Biochemist: The target is a lysozyme inhibitor LprI family protein from Pseudomonadaceae: MYRKSAATFFLAGAFAGVAHAASMKESICNSASNEGEMYQCLKHQLNTADSTLNKSYKTLVARYKNNGTQQAQGAKPQDIYLKKAQIAWIRFRDESCDFETYEAITGSGFGTIYTACLLEKTLERVNYLQWYVEHP

The starting minibinder is: MEIEELLEKFEEMEKTKNYSSSELFELFKEYIQILISADQVDEETREKYRELKKIFIRIFIKN

Structural biologist: Every structure and binding outcome here is a computed prediction, not a measurement.

Biochemist: The first step is L35M, in the binder's helix 2. Is that swap affinity-enhancing, affinity-reducing or neutral?

Structural biologist: The starting design has no reliable pose, so L35's contacts are unknown. The prediction is affinity-enhancing, making this variant the incumbent. M35 rests against target A116, L119 and E120, where flexible methionine may fit better than branched leucine.

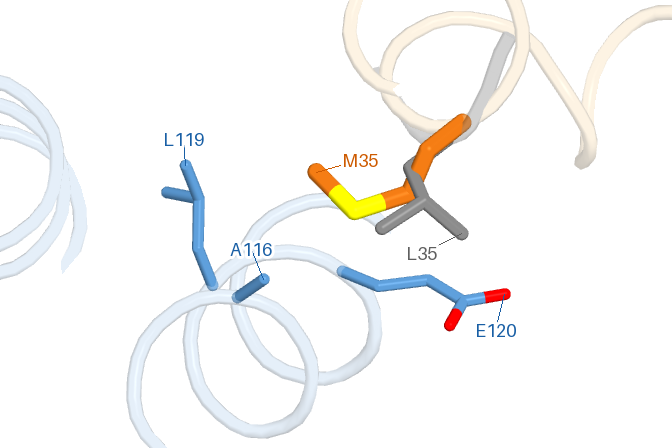
Binder L35M beside target A116, L119 and E120, with the old side chain gray, the new one orange and target residues blue. These views use one predicted model apiece and draw its polar contacts as dashes; the text counts only contacts that most of the models share.

Biochemist: Which describes Q40W with Y49N: a stronger binder than the incumbent, or a weaker one?

Structural biologist: Loop residue Q40 grazes target K25 and N127, while Y49, in helix 3, packs against and hydrogen-bonds to target E120. A weaker one, as modelled. No convincing pose remains, and this step cannot apportion the blame.

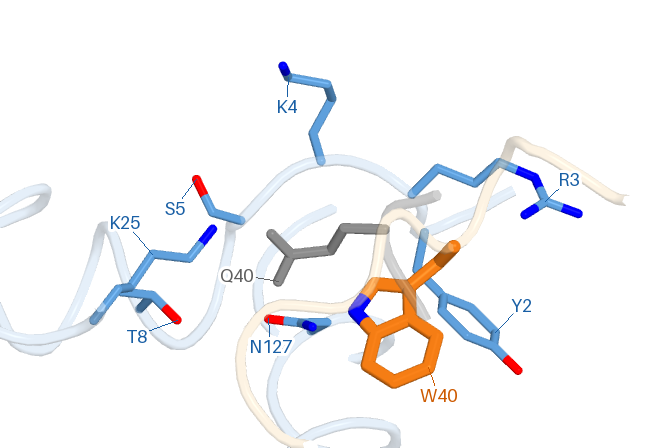
Q40W laid onto the earlier pose, with target residues including K25 and N127.

Biochemist: Would E43L, in helix 3, bind weaker or stronger?

Structural biologist: E43 has no lasting target contact. Weaker, the prediction says. The pose becomes uncertain, which the contacts don't explain.

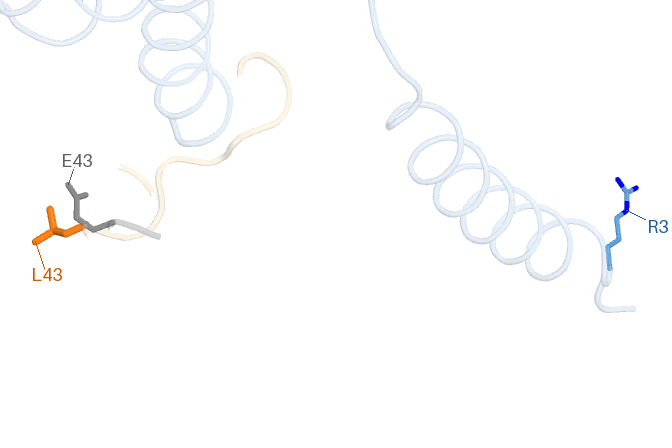
E43L with target R3.

Biochemist: F25P with Y49E: good idea or bad for binding?

Structural biologist: F25, in helix 2, lies against target A32, S33, N34 and M38, and Y49 bonds to target E120. Bad idea; predicted binding drops, with no dependable pose. Proline could distort the helix and glutamate could repel E120, but neither effect is isolated.

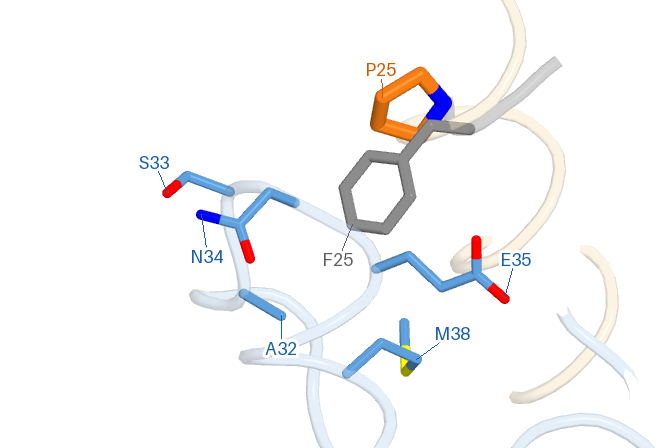
F25P laid onto the earlier pose, with target A32, S33, N34, E35 and M38.

Biochemist: Verdict on I3V?

Structural biologist: I3 sits in helix 1 without a regular target partner. Detrimental, by prediction, and the binder's placement turns unreliable. Contacts offer no explanation, though a smaller side chain might loosen the binder's own fold.

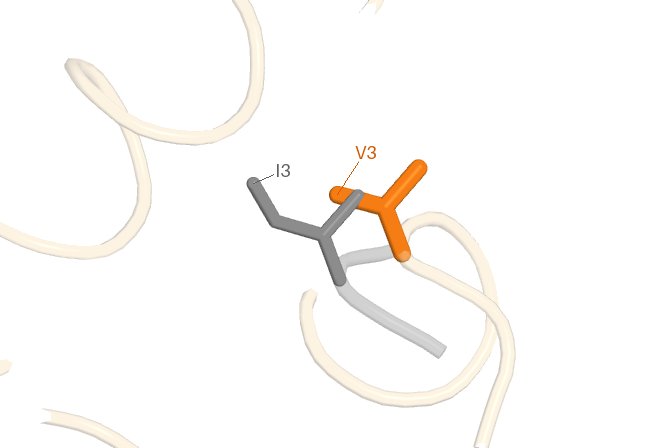
I3V, with no target residue near enough to draw.

Biochemist: How would you classify Y49N alone?

Structural biologist: It removes the tyrosine that meets target E120. Affinity-reducing, as computed, again without a clear pose. Asparagine is probably too short to reproduce the ring's packing and the hydroxyl's hydrogen bond.

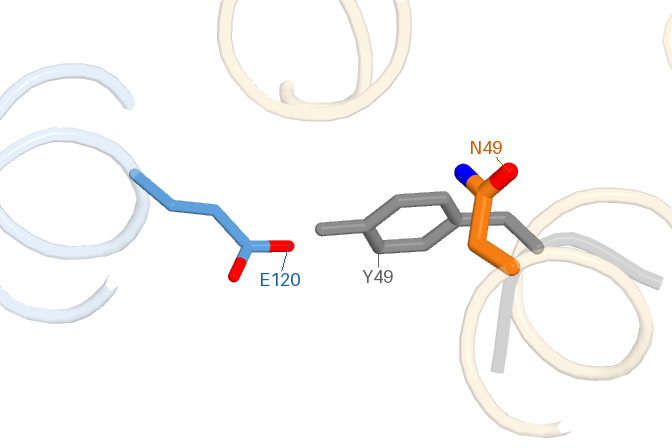
Y49N with target E120.

Biochemist: Does K29V with I57Y make a stronger binder or a weaker one?

Structural biologist: K29, in helix 2, leans on target N30 and hydrogen-bonds to the backbone of N30 and A32. I57, in helix 3, skims target E100, A104 and I113. A far weaker one is predicted, with no trustworthy pose. Valine's side chain cannot make those bonds, and tyrosine may crowd its site; either could be responsible.

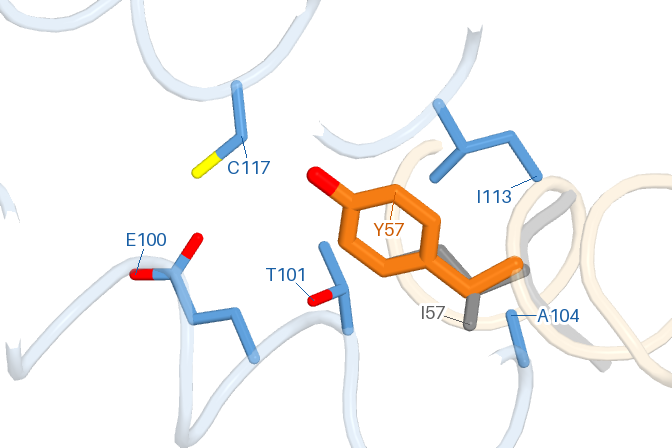
I57Y laid onto the earlier pose, with target E100, T101, A104, I113 and C117.

Biochemist: Would E43D bind weaker or stronger?

Structural biologist: E43, again, has no steady partner on the target. Probably neither; predicted binding is roughly equal, so the incumbent still carries only L35M. D43 finds no partner either, though binder F60 gains contact with target E35. Since aspartate is tolerated and leucine is not, this position may prefer an acidic or polar residue.

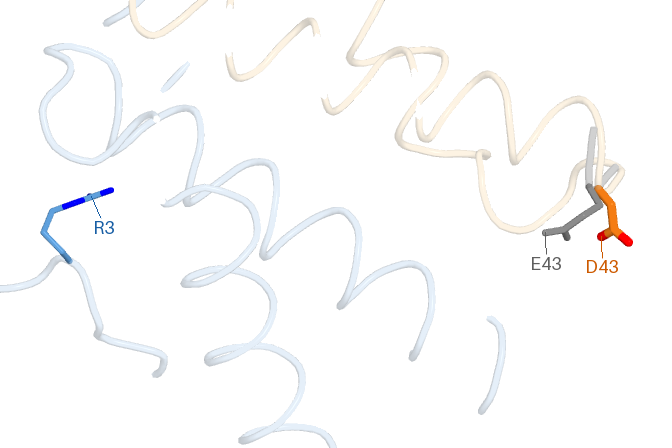
E43D with target R3.

Biochemist: I61R, in helix 3: good idea or bad?

Structural biologist: I61 sits against target E103 and A104. Good idea; predicted affinity rises sharply, and this becomes the incumbent. R61 keeps the packing against E103 and adds a salt bridge to it, while binder I57 settles onto target T101. Arginine likely suits this acidic spot by combining a long aliphatic stem with a positive tip.

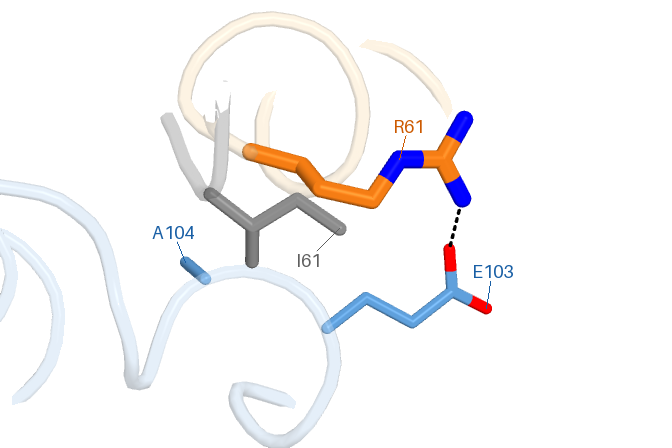
I61R with target E103 and A104.

Biochemist: Verdict on I36Y with V41T?

Structural biologist: I36, in helix 2, nestles against target I28 and L123, while loop residue V41 makes no consistent contact. Strongly detrimental in the prediction, leaving no reliable pose. Tyrosine may be too bulky for that hydrophobic patch, but V41T could contribute.

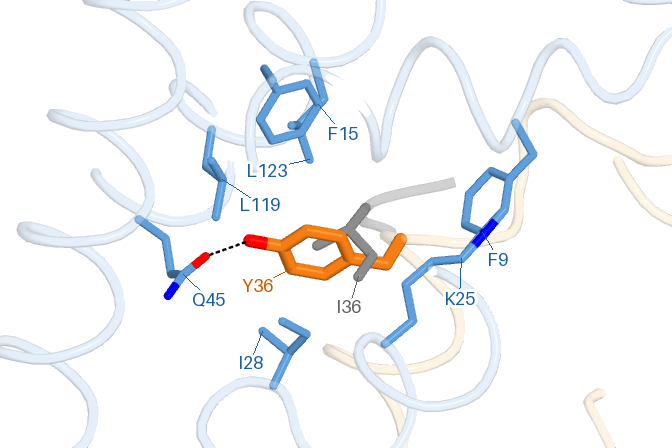
I36Y with target residues including I28, Q45, L119 and L123.

Biochemist: Is F25I affinity-enhancing, affinity-reducing or neutral?

Structural biologist: F25 covers target A32, S33, N34 and M38. Affinity-enhancing, as modelled, so it joins the incumbent. I25 touches target S33, N34 and E35. Elsewhere, binder F28 reaches target L42, binder K29 packs against target A32, and binder R58 forms a salt bridge with target E103. A smaller hydrophobic side chain may let its neighbors seat better.

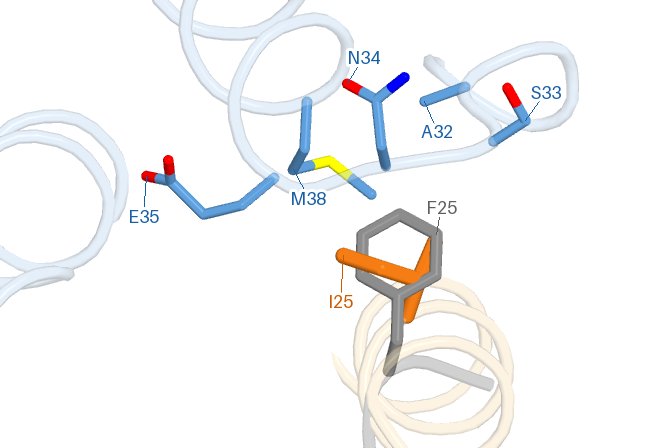
F25I with target A32, S33, N34, E35 and M38.

Biochemist: And I36Y alone on this incumbent: a stronger binder or a weaker one?

Structural biologist: I36 still contacts target I28 and L123. A much weaker one, by prediction. Y36 keeps both, adds target L119 and hydrogen-bonds to target Q45. However, binder Y49 loses its bond to target E120, and binder I25 and D39 lose packing against target S33 and E124, respectively. The larger ring seems to gain local contacts by disturbing the wider fit.

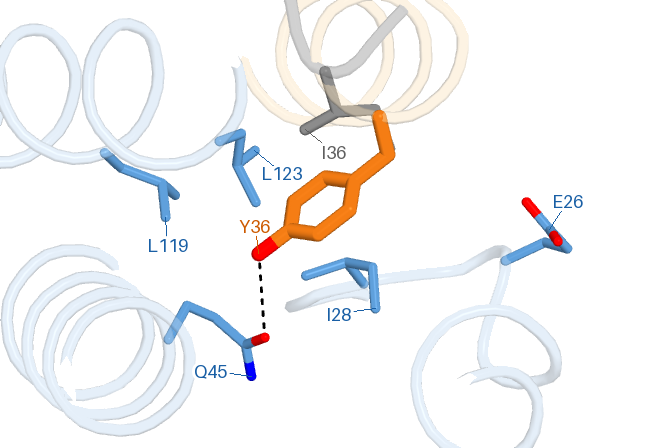
I36Y with target E26, I28, Q45, L119 and L123.

Biochemist: Would A38F with N63M bind weaker or stronger?

Structural biologist: Both are loop positions without persistent target contacts. Far weaker is the expectation. F38 meets target L123 and E124, while M63 touches target E35 and makes a backbone hydrogen bond to S108. Meanwhile, binder I32, M35 and D39 lose packing against target L42, A116 and E124, respectively, which may outweigh the additions.

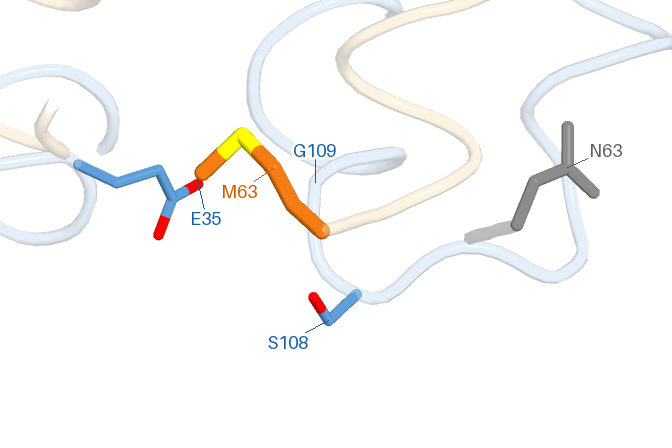
N63M, with the old binder laid onto the new pose, beside target E35, S108 and G109.

Biochemist: A38F by itself: good idea or bad?

Structural biologist: A38 has no steady hold on the target. Bad idea; computed binding drops steeply even without N63M. F38 only brushes target E124. Despite some gains elsewhere, binder K29, M35 and I36 lose packing against target A32, A116 and L123, respectively. Bulk in this loop may shift helix 2.

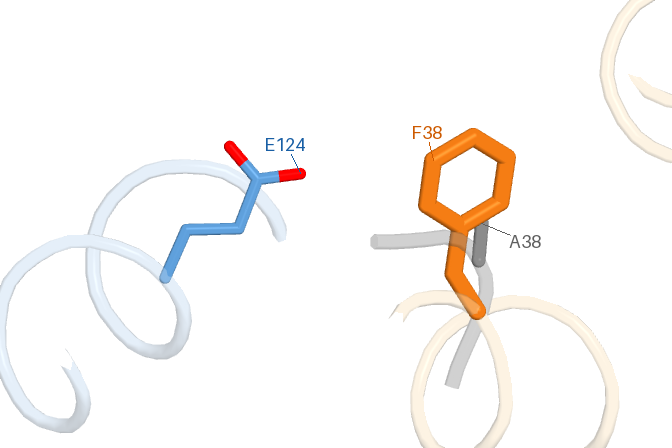
A38F with target E124.

Biochemist: Verdict on R58L with F60M, both in helix 3?

Structural biologist: R58 has its salt bridge to target E103, and F60 lies on target G109 and I113. Beneficial, as predicted, and both swaps enter the incumbent. L58 packs against E103. M60 contacts target G109, T112 and I113, with a backbone-to-backbone hydrogen bond to G109. Binder K62 gains a salt bridge to target E35, and binder R61 shifts its packing from target E103 to A104. The pair may seat this end of the helix more snugly.

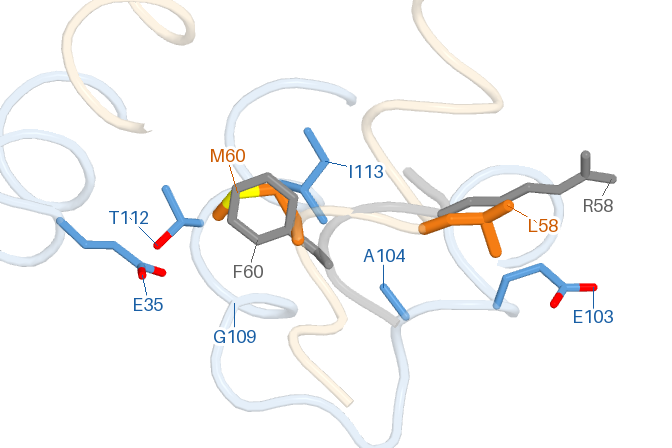
F60M and R58L with target E35, E103, A104, G109, T112 and I113.

Biochemist: How would you classify L58R, keeping M60?

Structural biologist: L58 rests against target E103. Strongly affinity-reducing, according to the prediction. The salt bridge returns, but binder M60 loses its bond to target G109 and its contact with T112, and binder R61 loses target A104. So leucine matters alongside M60, perhaps by letting these neighbors settle.

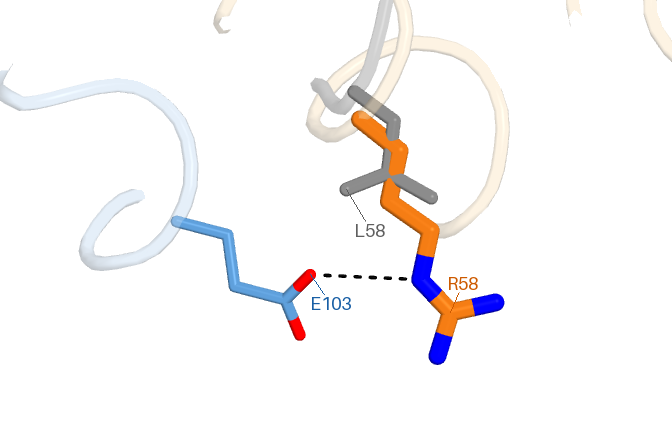
L58R with target E103.

Biochemist: Which design comes out best overall?

Structural biologist: The one carrying F25I, L35M, R58L, F60M and I61R, predicted to bind far better than the start: MEIEELLEKFEEMEKTKNYSSSELIELFKEYIQIMISADQVDEETREKYRELKKIFILIMRKN

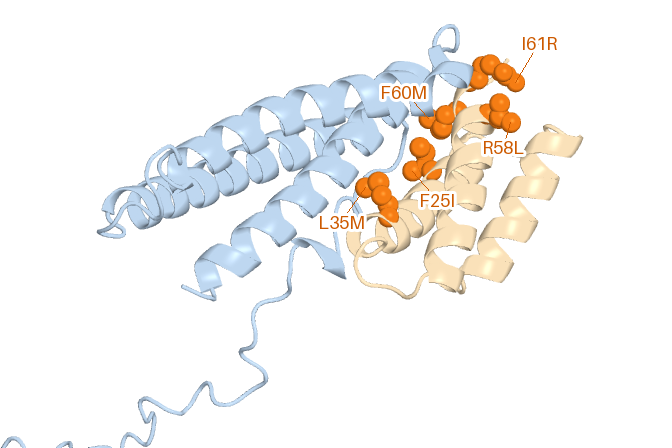
The final complex, with the target pale blue, the binder pale orange and side chains that differ from the start as orange spheres.

Biochemist: What does this target want from a binder?

Structural biologist: The predictions favor hydrophobic packing from helices 2 and 3, supported by polar contacts. On helix 2, that means moderately sized nonpolar side chains: I25 against target S33 to E35, M35 against target A116, L119 and E120, and I36 against target I28 and L123. Binder F28 and I32 cover target M38 and L42, though neither is varied, and binder K29 bonds to the target's backbone.

On helix 3, they favor tyrosine at 49 to reach target E120, arginine at 61 to pair with target E103, and leucine at 58 alongside methionine at 60. Binder K53 also pairs with target E100 and E120, and binder K62 with target E35.

They disfavor aromatic bulk at binder positions 36 and 38, asparagine at 49, and even E43L and I3V, where the original residues make no steady contact. An extra salt bridge or hydrogen bond appears worthwhile only when the rest of the interface stays well seated.